# Redesigning a nanobody interface on ATP synthase F0F1 subunit epsilon

The target is ATP synthase F0F1 subunit epsilon, and the binder is a nanobody. Both chains are numbered sequentially from their first residue.

Target sequence: MKIKIVTPYKIVEFNNAKLIVFKTVEGEMGVLDKRAPIITKLAISDVRIQTEEGEEKLKVIDGFLHCDGNSNVVILTEEVGKPEEFDPHKFRKEE

Starting nanobody sequence: QVQLQESGGGLVMTGGSLRLSCAVSGRTFDEYQMAWFRQAPGKEREFVSGMSKSGSATYSADSVKDRFTISRDKTKNTVYLQMNSLKPEDTAVYYCAATQGRSILGLGYESDLDYWGQGTQVTVSS

Structure prediction before any mutation:
Amino acid sequence: MKIKIVTPYKIVEFNNAKLIVFKTVEGEMGVLDKRAPIITKLAISDVRIQTEEGEEKLKVIDGFLHCDGNSNVVILTEEVGKPEEFDPHKFRKEE
Amino acid sequence: QVQLQESGGGLVMTGGSLRLSCAVSGRTFDEYQMAWFRQAPGKEREFVSGMSKSGSATYSADSVKDRFTISRDKTKNTVYLQMNSLKPEDTAVYYCAATQGRSILGLGYESDLDYWGQGTQVTVSS
Repeated sequence: MKIKIVTPYKIVEFNNAKLIVFKTVEGEMGVLDKRAPIITKLAISDVRIQTEEGEEKLKVIDGFLHCDGNSNVVILTEEVGKPEEFDPHKFRKEE
Repeated sequence: QVQLQESGGGLVMTGGSLRLSCAVSGRTFDEYQMAWFRQAPGKEREFVSGMSKSGSATYSADSVKDRFTISRDKTKNTVYLQMNSLKPEDTAVYYCAATQGRSILGLGYESDLDYWGQGTQVTVSS
């Protein structure tokens, strides 16, 4: 599964992810490889991505997740950061 | 101890391409996340692109997306930066850096990088 996280300032890509876990406004959700197509709105939350190197934890501000059903996931969000350093106001004012 | 040596810099015309190399010696190449930074004259050093230990994750500045591609070759213990569609604004000294840290986003912070190369000059003329 390929995951692409896009913000106005940066792009993070995972080429061989096994699972992504995220929160929507209606609850926590996971996507495995070869899932049926889905588009959903993200809450401000931790996103967990499991790879061969272990679990990567990222925090996102709002946005959308699109899974195309061909093992491609795109997240469009205003900001992405480390969970312990994440402050939505701080990232909006990044200079 | 890890030592990093950049190569492949030079003079190139606008729209041209270069491939930078960063040879890694001393310790196991697979233990490091790798990043490229650049510093233009009179400016602070800025993050360009980085890659996780296995190469399964990459992180790039928006200004170089779709033009620069980071890659690694375990058999040669080398990280590459393929630079396409070069612009005069890309003129800088390019540095290779390494860390044993696990956060892909940590590659964007100079203080999180433990080892640095000496740099290679890239000059893009109009």

The structures, contacts and changes in binding described here are all computed by a model; none has been measured.

## Trial 1: S to Q at position 103

Position 103 lies in CDR3 of the nanobody. In the starting design, the first incumbent, S103 makes only light contact with the target's E56 and K82. The mutation replaces this short polar side chain with a longer one that ends in an amide.

Computed binding goes up, and Q103 enters the incumbent. The new side chain still touches E56 and K82 lightly, and now reaches E84 as well. A likely reason is length: glutamine stays polar, which suits charged neighbors, but extends further than serine.

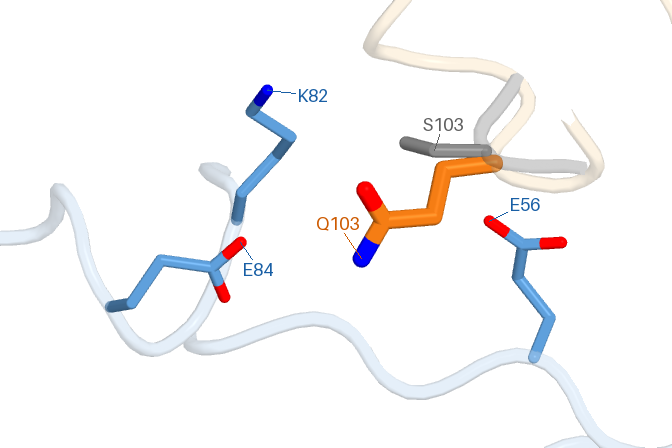
Q103 (orange) replaces S103 (gray) in the nanobody, near the target's E56, K82 and E84 (blue). Each close-up shows one of several predicted models, with close polar atoms joined by dashes; the text follows the consensus of the predictions, so the two can differ.

## Trial 2: A to G at position 57

A57 sits in CDR2, where its small methyl group rests against the target's F14. Glycine removes that methyl and leaves no side chain at all.

Predicted binding is weaker, so A57 stays. G57 has only slight contact with E13 and F14. Nearby, the nanobody's S56 loses its hydrogen bond to the target's E53, while I104 gains a contact with V12. The simplest inference is that even a methyl group is useful against the aromatic ring of F14.

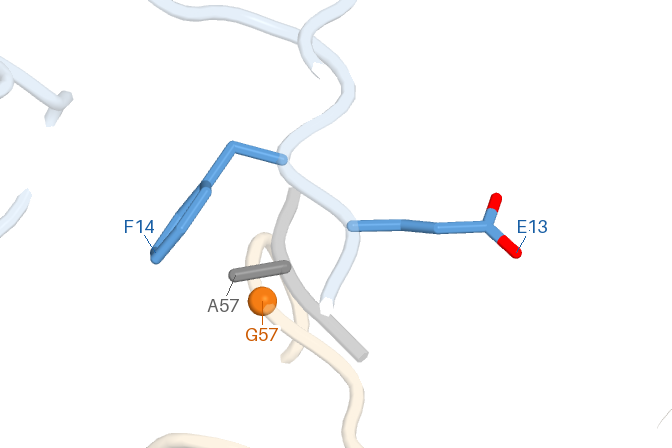
The A to G mutation at position 57, shown with the target's E13 and F14.

## Trial 3: K to R at 53, T to V at 58, D to E at 112

Three mutations arrive together. In CDR2, K53 lightly touches the target's E53, and T58 forms a hydrogen bond with E13, backbone to backbone. In CDR3, D112 holds a salt bridge with K82.

This combination is predicted to stabilize the complex, and all three mutations join Q103 in the incumbent. Yet the listed contacts hardly change. R53 still touches E53 lightly, V58 keeps the backbone bond, and E112 keeps the salt bridge while bringing its negative charge close to the target's E85. The contacts do not explain the gain, and nothing here shows which mutation supplies it.

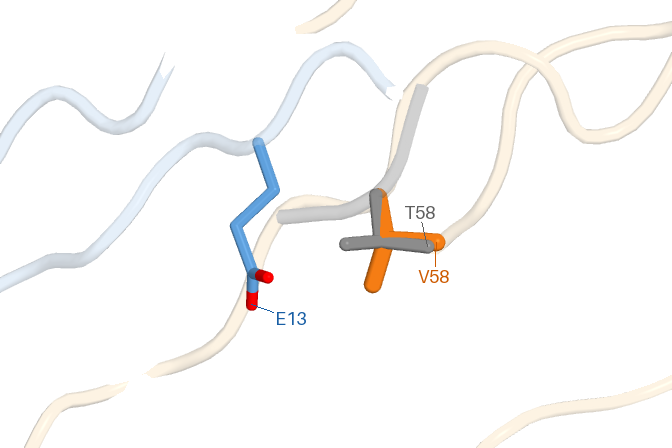
The T to V mutation at position 58, beside the target's E13.

## Trial 4: Q to G at 33, V to T at 58, Q to S at 103

Q33, in CDR1, has no lasting contact with the target. V58 contributes its backbone bond to E13. Q103, in the current incumbent, lies against K82 and hydrogen-bonds to E84. The mutations at 58 and 103 restore the starting residues.

Computed binding goes down sharply, and the incumbent is unchanged. T58 retains the backbone bond and G33 still meets nothing, but S103 is back to slight contact with E56 and K82. I104 gains a contact with V12. The shorter side chain at 103 may contribute to the loss, in line with the first trial, though the three mutations cannot be separated.

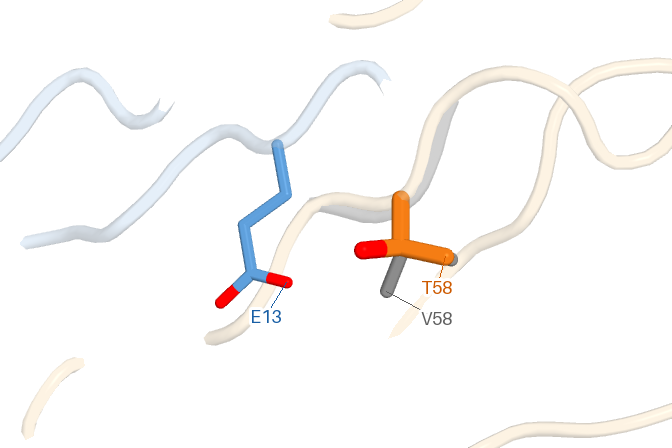
The V to T mutation at position 58, beside the target's E13.

## Trial 5: Y to D at position 109

Y109 belongs to CDR3 and lies against the target's K82. Aspartate exchanges a large aromatic ring for a small, negatively charged group.

Predicted binding is essentially level, and the incumbent keeps Y109. D109 makes only slight contact with K82. Its charge, opposite to that of the lysine, may compensate for the lost ring surface.

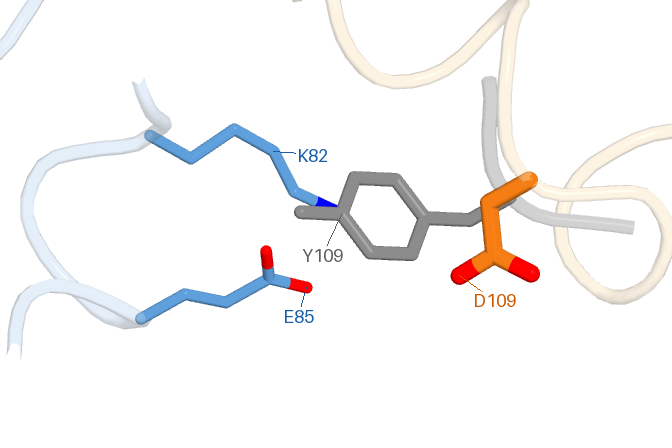
The Y to D mutation at position 109, with the target's K82 and E85.

## Trial 6: S to T at 54, S to T at 56, V to I at 58

All three positions are in CDR2. S54 lies against the target's E53 and hydrogen-bonds to it through both side chain and backbone. S56 pairs with N15, backbone to backbone, and also hydrogen-bonds to E53. V58 has its backbone bond to E13. Each mutation adds a little bulk while keeping the general character of the side chain.

Computed binding barely moves, and the incumbent stands. T54 keeps its bonds to E53 and adds one to E52; T56 keeps its bonds and also rests against E52; I58 keeps the backbone bond. Elsewhere, R53 forms a salt bridge with E53. These additional contacts bring no predicted gain, and the contacts alone do not say why.

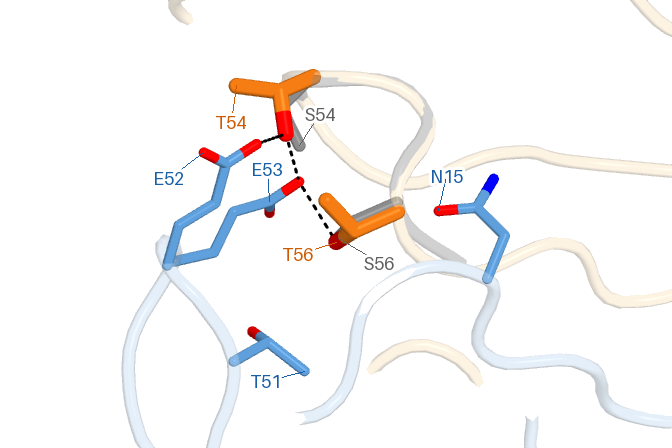
The S to T mutations at positions 54 and 56, near the target's N15, T51, E52 and E53.

## Trial 7: V to T at 58, Q to S at 103, S to E at 111

Two of these mutations have already appeared together, this time with a different partner. V58 offers its backbone bond to E13, and Q103 touches K82 and hydrogen-bonds to E84. S111, in CDR3, has no lasting contact with the target.

The combination is predicted to destabilize the complex, and the incumbent remains. T58 keeps its bond and E111 makes no steady contact, whereas S103 retreats to light touches on E56 and K82. Losing the reach of Q103 is again a plausible part of the cause, but not an isolated one.

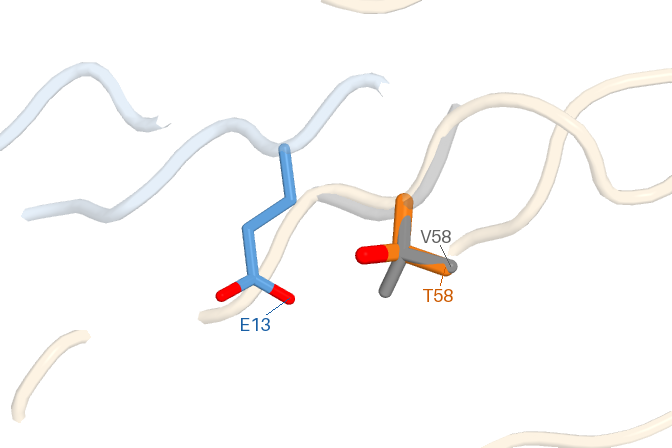
The V to T mutation at position 58, with the target's E13, in the combination that includes E111.

## Trial 8: Y to W at 59, I to W at 104, Y to H at 109

Y59, in CDR2, rests against the target's K10 and V12. In CDR3, I104 lies against E56 and hydrogen-bonds to it through its backbone, and Y109 covers part of K82. Two of the mutations bring in tryptophan, the bulkiest natural side chain.

Predicted binding is much weaker, and the incumbent holds. The model finds no reliable placement for this variant, so its new contacts cannot be described. Tryptophan may be too large for one or both sites, but the trial does not show which mutation does the damage.

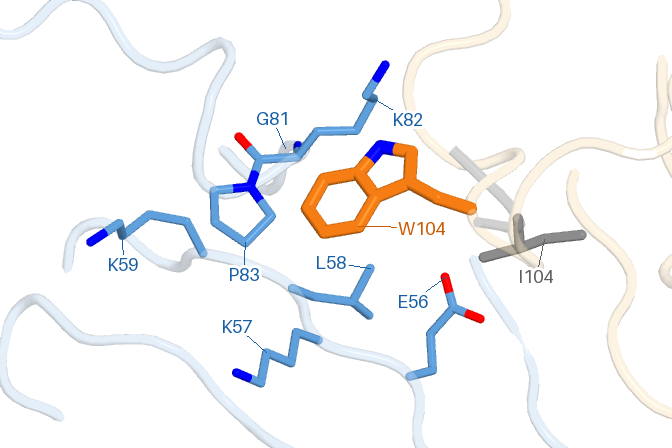
The I to W mutation at position 104, laid onto the earlier design's pose, near the target's E56, K57, L58, K59, G81, K82 and P83.

## Trial 9: R to W at 53, Q to Y at 103, G to Q at 106

R53 lightly touches the target's E53. Q103 rests against K82 and bonds to E84, while G106, also in CDR3, grazes K82. The mutations put aromatic rings at two of these positions and a long side chain in place of glycine.

Computed binding falls a long way, and none of the three is adopted. The model again fails to place the complex dependably, so there are no new contacts to read. One possible reason is the added bulk, most obviously where glycine had no side chain.

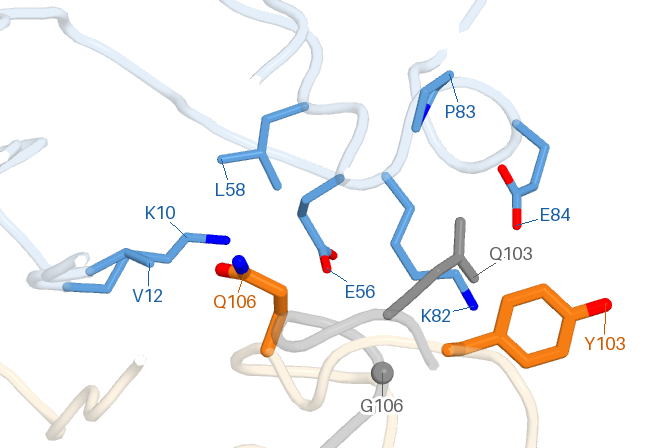
The Q to Y mutation at 103 and the G to Q mutation at 106, laid onto the earlier design's pose, near the target's K10, V12, E56, L58, K82, P83 and E84.

## Trial 10: S to D at 54, G to S at 55, L to F at 105

S54 is bonded to the target's E53, and the backbone of G55 hydrogen-bonds to N15. L105, in CDR3, nestles against L58, V80 and G81. The mutations introduce a negative charge, a small polar side chain and an aromatic ring.

The variant is predicted to destabilize the complex severely, and the incumbent stays in place. No trustworthy pose emerges. Placing aspartate where S54 meets E53 would set like charges against each other, a plausible contributor, although the other two mutations may matter as much.

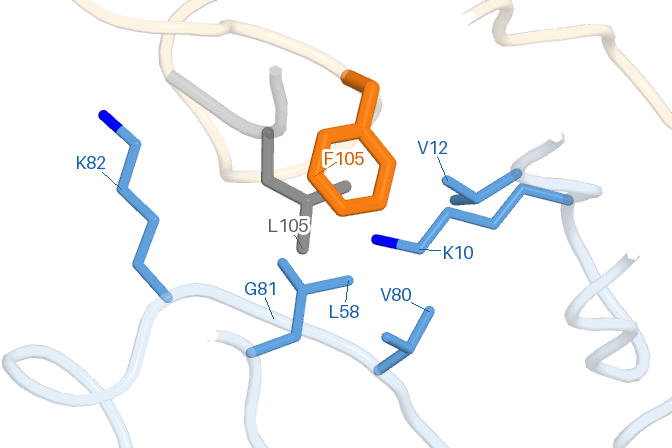
The L to F mutation at position 105, with the target's K10, V12, L58, V80, G81 and K82.

## Trial 11: Y to L at 59, Q to K at 100, Y to D at 109

Y59 rests against K10 and V12, and Y109 against K82. Q100, in CDR3, has no steady contact with the target. The mutations replace one ring with a greasy branched side chain, another with an acid, and a neutral amide with a positive charge.

Predicted binding is stronger, and all three mutations are carried forward. L59 still covers K10 and V12, and K100 still has no lasting contact. D109 no longer rests on K82 and lies near the like charge of E85. R53 now forms a salt bridge with E53. Since D109 alone left the prediction level, the gain probably depends on its partners; leucine's greasy character suits V12, but its share is not isolated.

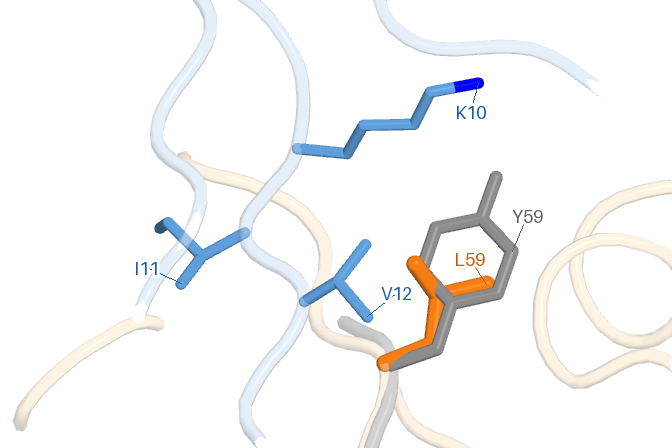
The Y to L mutation at position 59, near the target's K10, I11 and V12.

## Trial 12: S to K at 56, V to D at 58, L to F at 105

S56 pairs with N15 through the backbone and bonds to E53. V58 makes its backbone bond to E13. L105 now rests against L58, V80, G81 and K82. Two mutations add opposite charges to CDR2, and the third repeats the phenylalanine at 105.

Computed binding drops steeply, leaving the incumbent as it was. The model gives no dependable arrangement. An aspartate at 58 would bring negative charge near the target's E13, which may be unfavorable, but the three effects remain entangled.

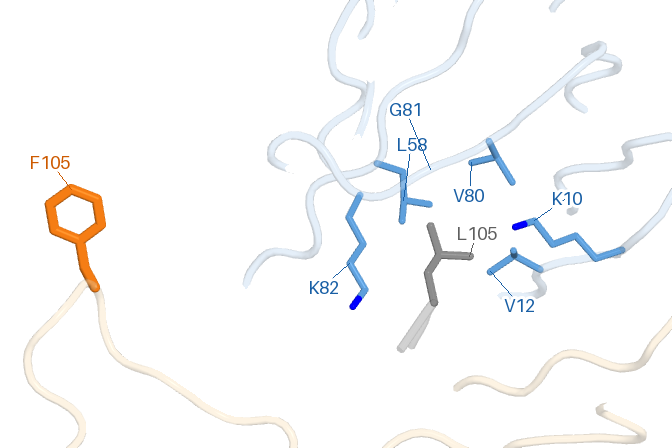
The L to F mutation at position 105, laid onto the earlier design's pose, with the target's K10, V12, L58, V80, G81 and K82.

## Trial 13: S to Y at 56, L to D at 105, G to D at 106

S56 holds its bonds to N15 and E53, L105 covers L58, V80, G81 and K82, and G106 grazes K82. The mutations add an aromatic ring in CDR2 and two acids in CDR3.

Predicted binding is far weaker, and the incumbent does not change. Y56 keeps the backbone pairing with N15, spreads over F14, T51, E52, E53 and E56, and hydrogen-bonds to E56. D105 forms a salt bridge with K10 but sits near E85; D106 forms one with K82. Meanwhile S52 loses its hydrogen bond to E53, D62 its contact with P8, and I104 its contact with E56. A likely contributor is the charged group at 105, which gives up leucine's greasy contact with L58 and V80.

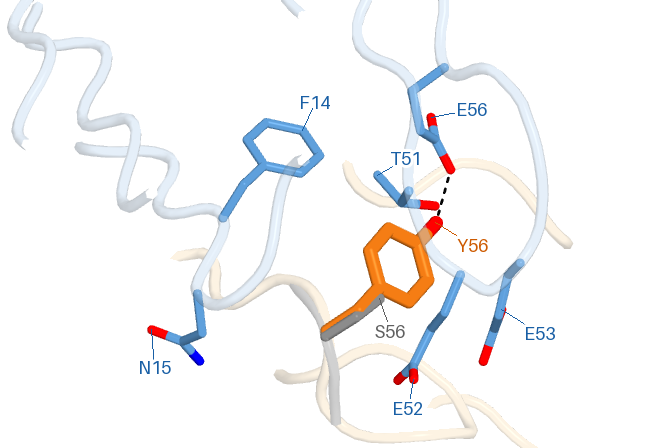
The S to Y mutation at position 56, near the target's F14, N15, T51, E52, E53 and E56.

## Trial 14: I to Y at position 104

I104 lies against E56 and hydrogen-bonds to it through its backbone. Tyrosine brings a larger, aromatic side chain with a hydroxyl group.

On its own, this mutation is predicted to destabilize the complex strongly, so I104 remains. Y104 touches F14 and E56 and makes a side-chain hydrogen bond to E56, and L105 gains a contact with V12. In CDR2, however, S52 and R53 lose their bonds to E53, and G55 loses its bond to N15. The larger side chain may disturb the fit of its surroundings, costing more than its own contacts return.

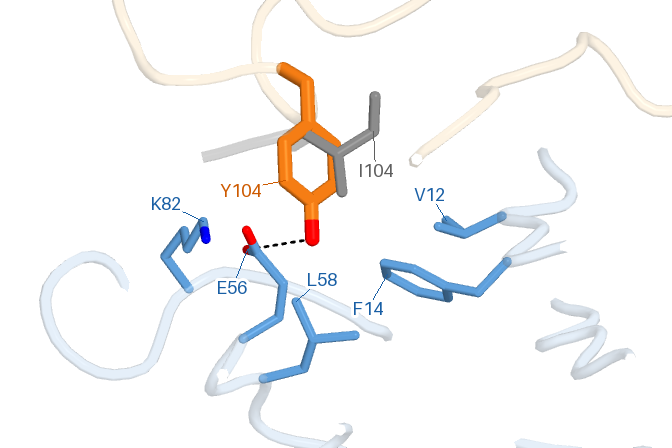
The I to Y mutation at position 104, with the target's V12, F14, E56, L58 and K82.

## Trial 15: R to K at 53, L to E at 59, L to I at 105

In the incumbent, R53 has a salt bridge with E53, L59 covers K10 and V12, and L105 rests on L58, V80, G81 and K82. One mutation keeps a positive charge, one swaps a greasy side chain for an acid, and one changes only the branching of a greasy side chain.

Computed binding goes down heavily, and the incumbent survives. K53 bonds to E53 through its backbone instead of by a salt bridge. E59 still lies against K10 and V12 and adds a salt bridge with K10. I105 gains V12 but loses V80, and I104 loses its backbone bond to E56. A charged side chain beside V12 may cost more than the salt bridge returns, though the mutations are not separated.

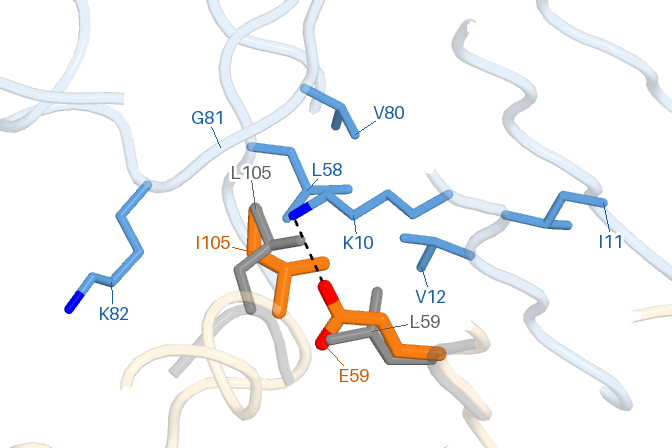
The L to E mutation at 59 and the L to I mutation at 105, near the target's K10, I11, V12, L58, V80, G81 and K82.

## Trial 16: L to D at position 105

L105 rests against L58, V80, G81 and K82. Here aspartate replaces it with no other mutation present.

Predicted binding is much weaker, and L105 stays. The model settles on no reliable pose. The likely reason is polarity: a small charged group is a poor substitute for leucine beside the greasy side chains of L58 and V80.

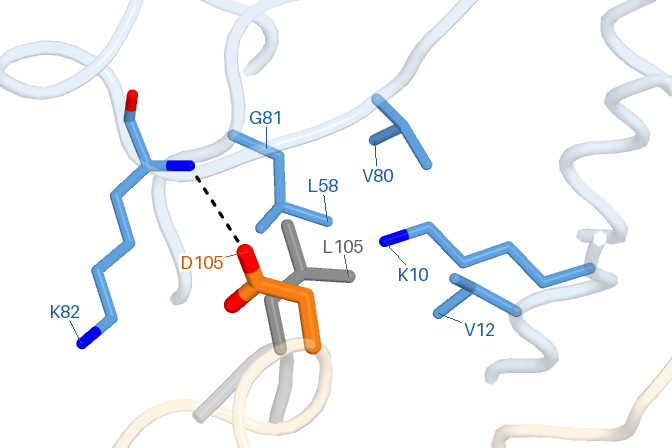
The L to D mutation at position 105, with the target's K10, V12, L58, V80, G81 and K82.

## Trial 17: A to G at 57, L to M at 59, I to L at 104

A57 touches F14, L59 covers K10 and V12, and I104 both rests against E56 and bonds to it through the backbone. The mutations remove a methyl group and exchange two greasy side chains for others of similar character.

The set is predicted to weaken binding, and the incumbent is retained. G57 only grazes E13, M59 touches V12 but no longer K10, and L104 shifts its contact to F14 while keeping the backbone bond to E56. G55 loses its bond to N15, and S56 its bond to E53. Loss of the methyl at 57 is a plausible contributor, since the same mutation alone also lowered the prediction.

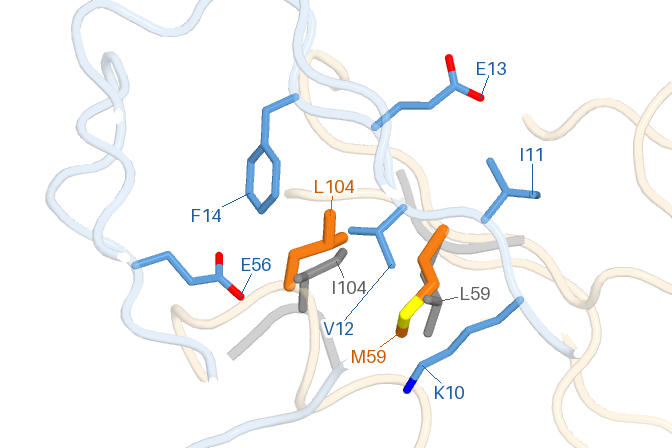
The I to L mutation at 104 and the L to M mutation at 59, near the target's K10, I11, V12, E13, F14 and E56.

## The best design

The overall best is the incumbent from trial 11. It carries R53, V58, L59, K100, Q103, D109 and E112, and its computed binding is far stronger than that of the starting design.

Final nanobody sequence: QVQLQESGGGLVMTGGSLRLSCAVSGRTFDEYQMAWFRQAPGKEREFVSGMSRSGSAVLSADSVKDRFTISRDKTKNTVYLQMNSLKPEDTAVYYCAATKGRQILGLGDESELDYWGQGTQVTVSS

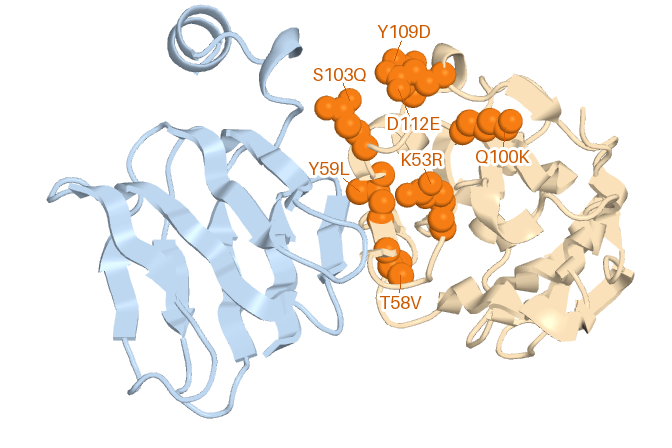
The whole final complex, with the target in pale blue, the nanobody in pale orange, and the side chains that differ from the start as orange spheres.

## What this target wants from a binder

The predictions favor a greasy center with polar and charged contacts around it. The clearest requirement is leucine at 105, against the target's L58 and V80: aspartate alone is strongly unfavorable there, and phenylalanine and isoleucine appear only in losing combinations. Isoleucine at 104 is similarly demanding. Tyrosine alone is costly, and tryptophan and leucine occur in sets that lose.

In CDR2, a small methyl group at 57 suits F14 better than glycine does. Position 59 favors a greasy or aromatic side chain over K10 and V12; leucine arrives with a gain, while tryptophan, glutamate and methionine belong to losing sets. The backbones of S56, V58, S60 and D62 bond to the target's N15, E13, I11 and Y9. At 58, threonine, valine and isoleucine all preserve that bond, so the side chain's own role remains unclear.

Charge needs matching to its neighbors. Glutamine at 103 is favored over serine near K82 and E84. Arginine at 53 can pair with E53, and an acid at 112 pairs with K82. Position 109 is more tolerant, accepting tyrosine or aspartate with little predicted change.

What to avoid is a charge in place of the leucine at 105, bulk at 104 and, more tentatively, added negative charge near E13 or E53. A new salt bridge or a wider spread of contacts is not enough by itself: several variants gain such contacts and are still predicted to bind less well.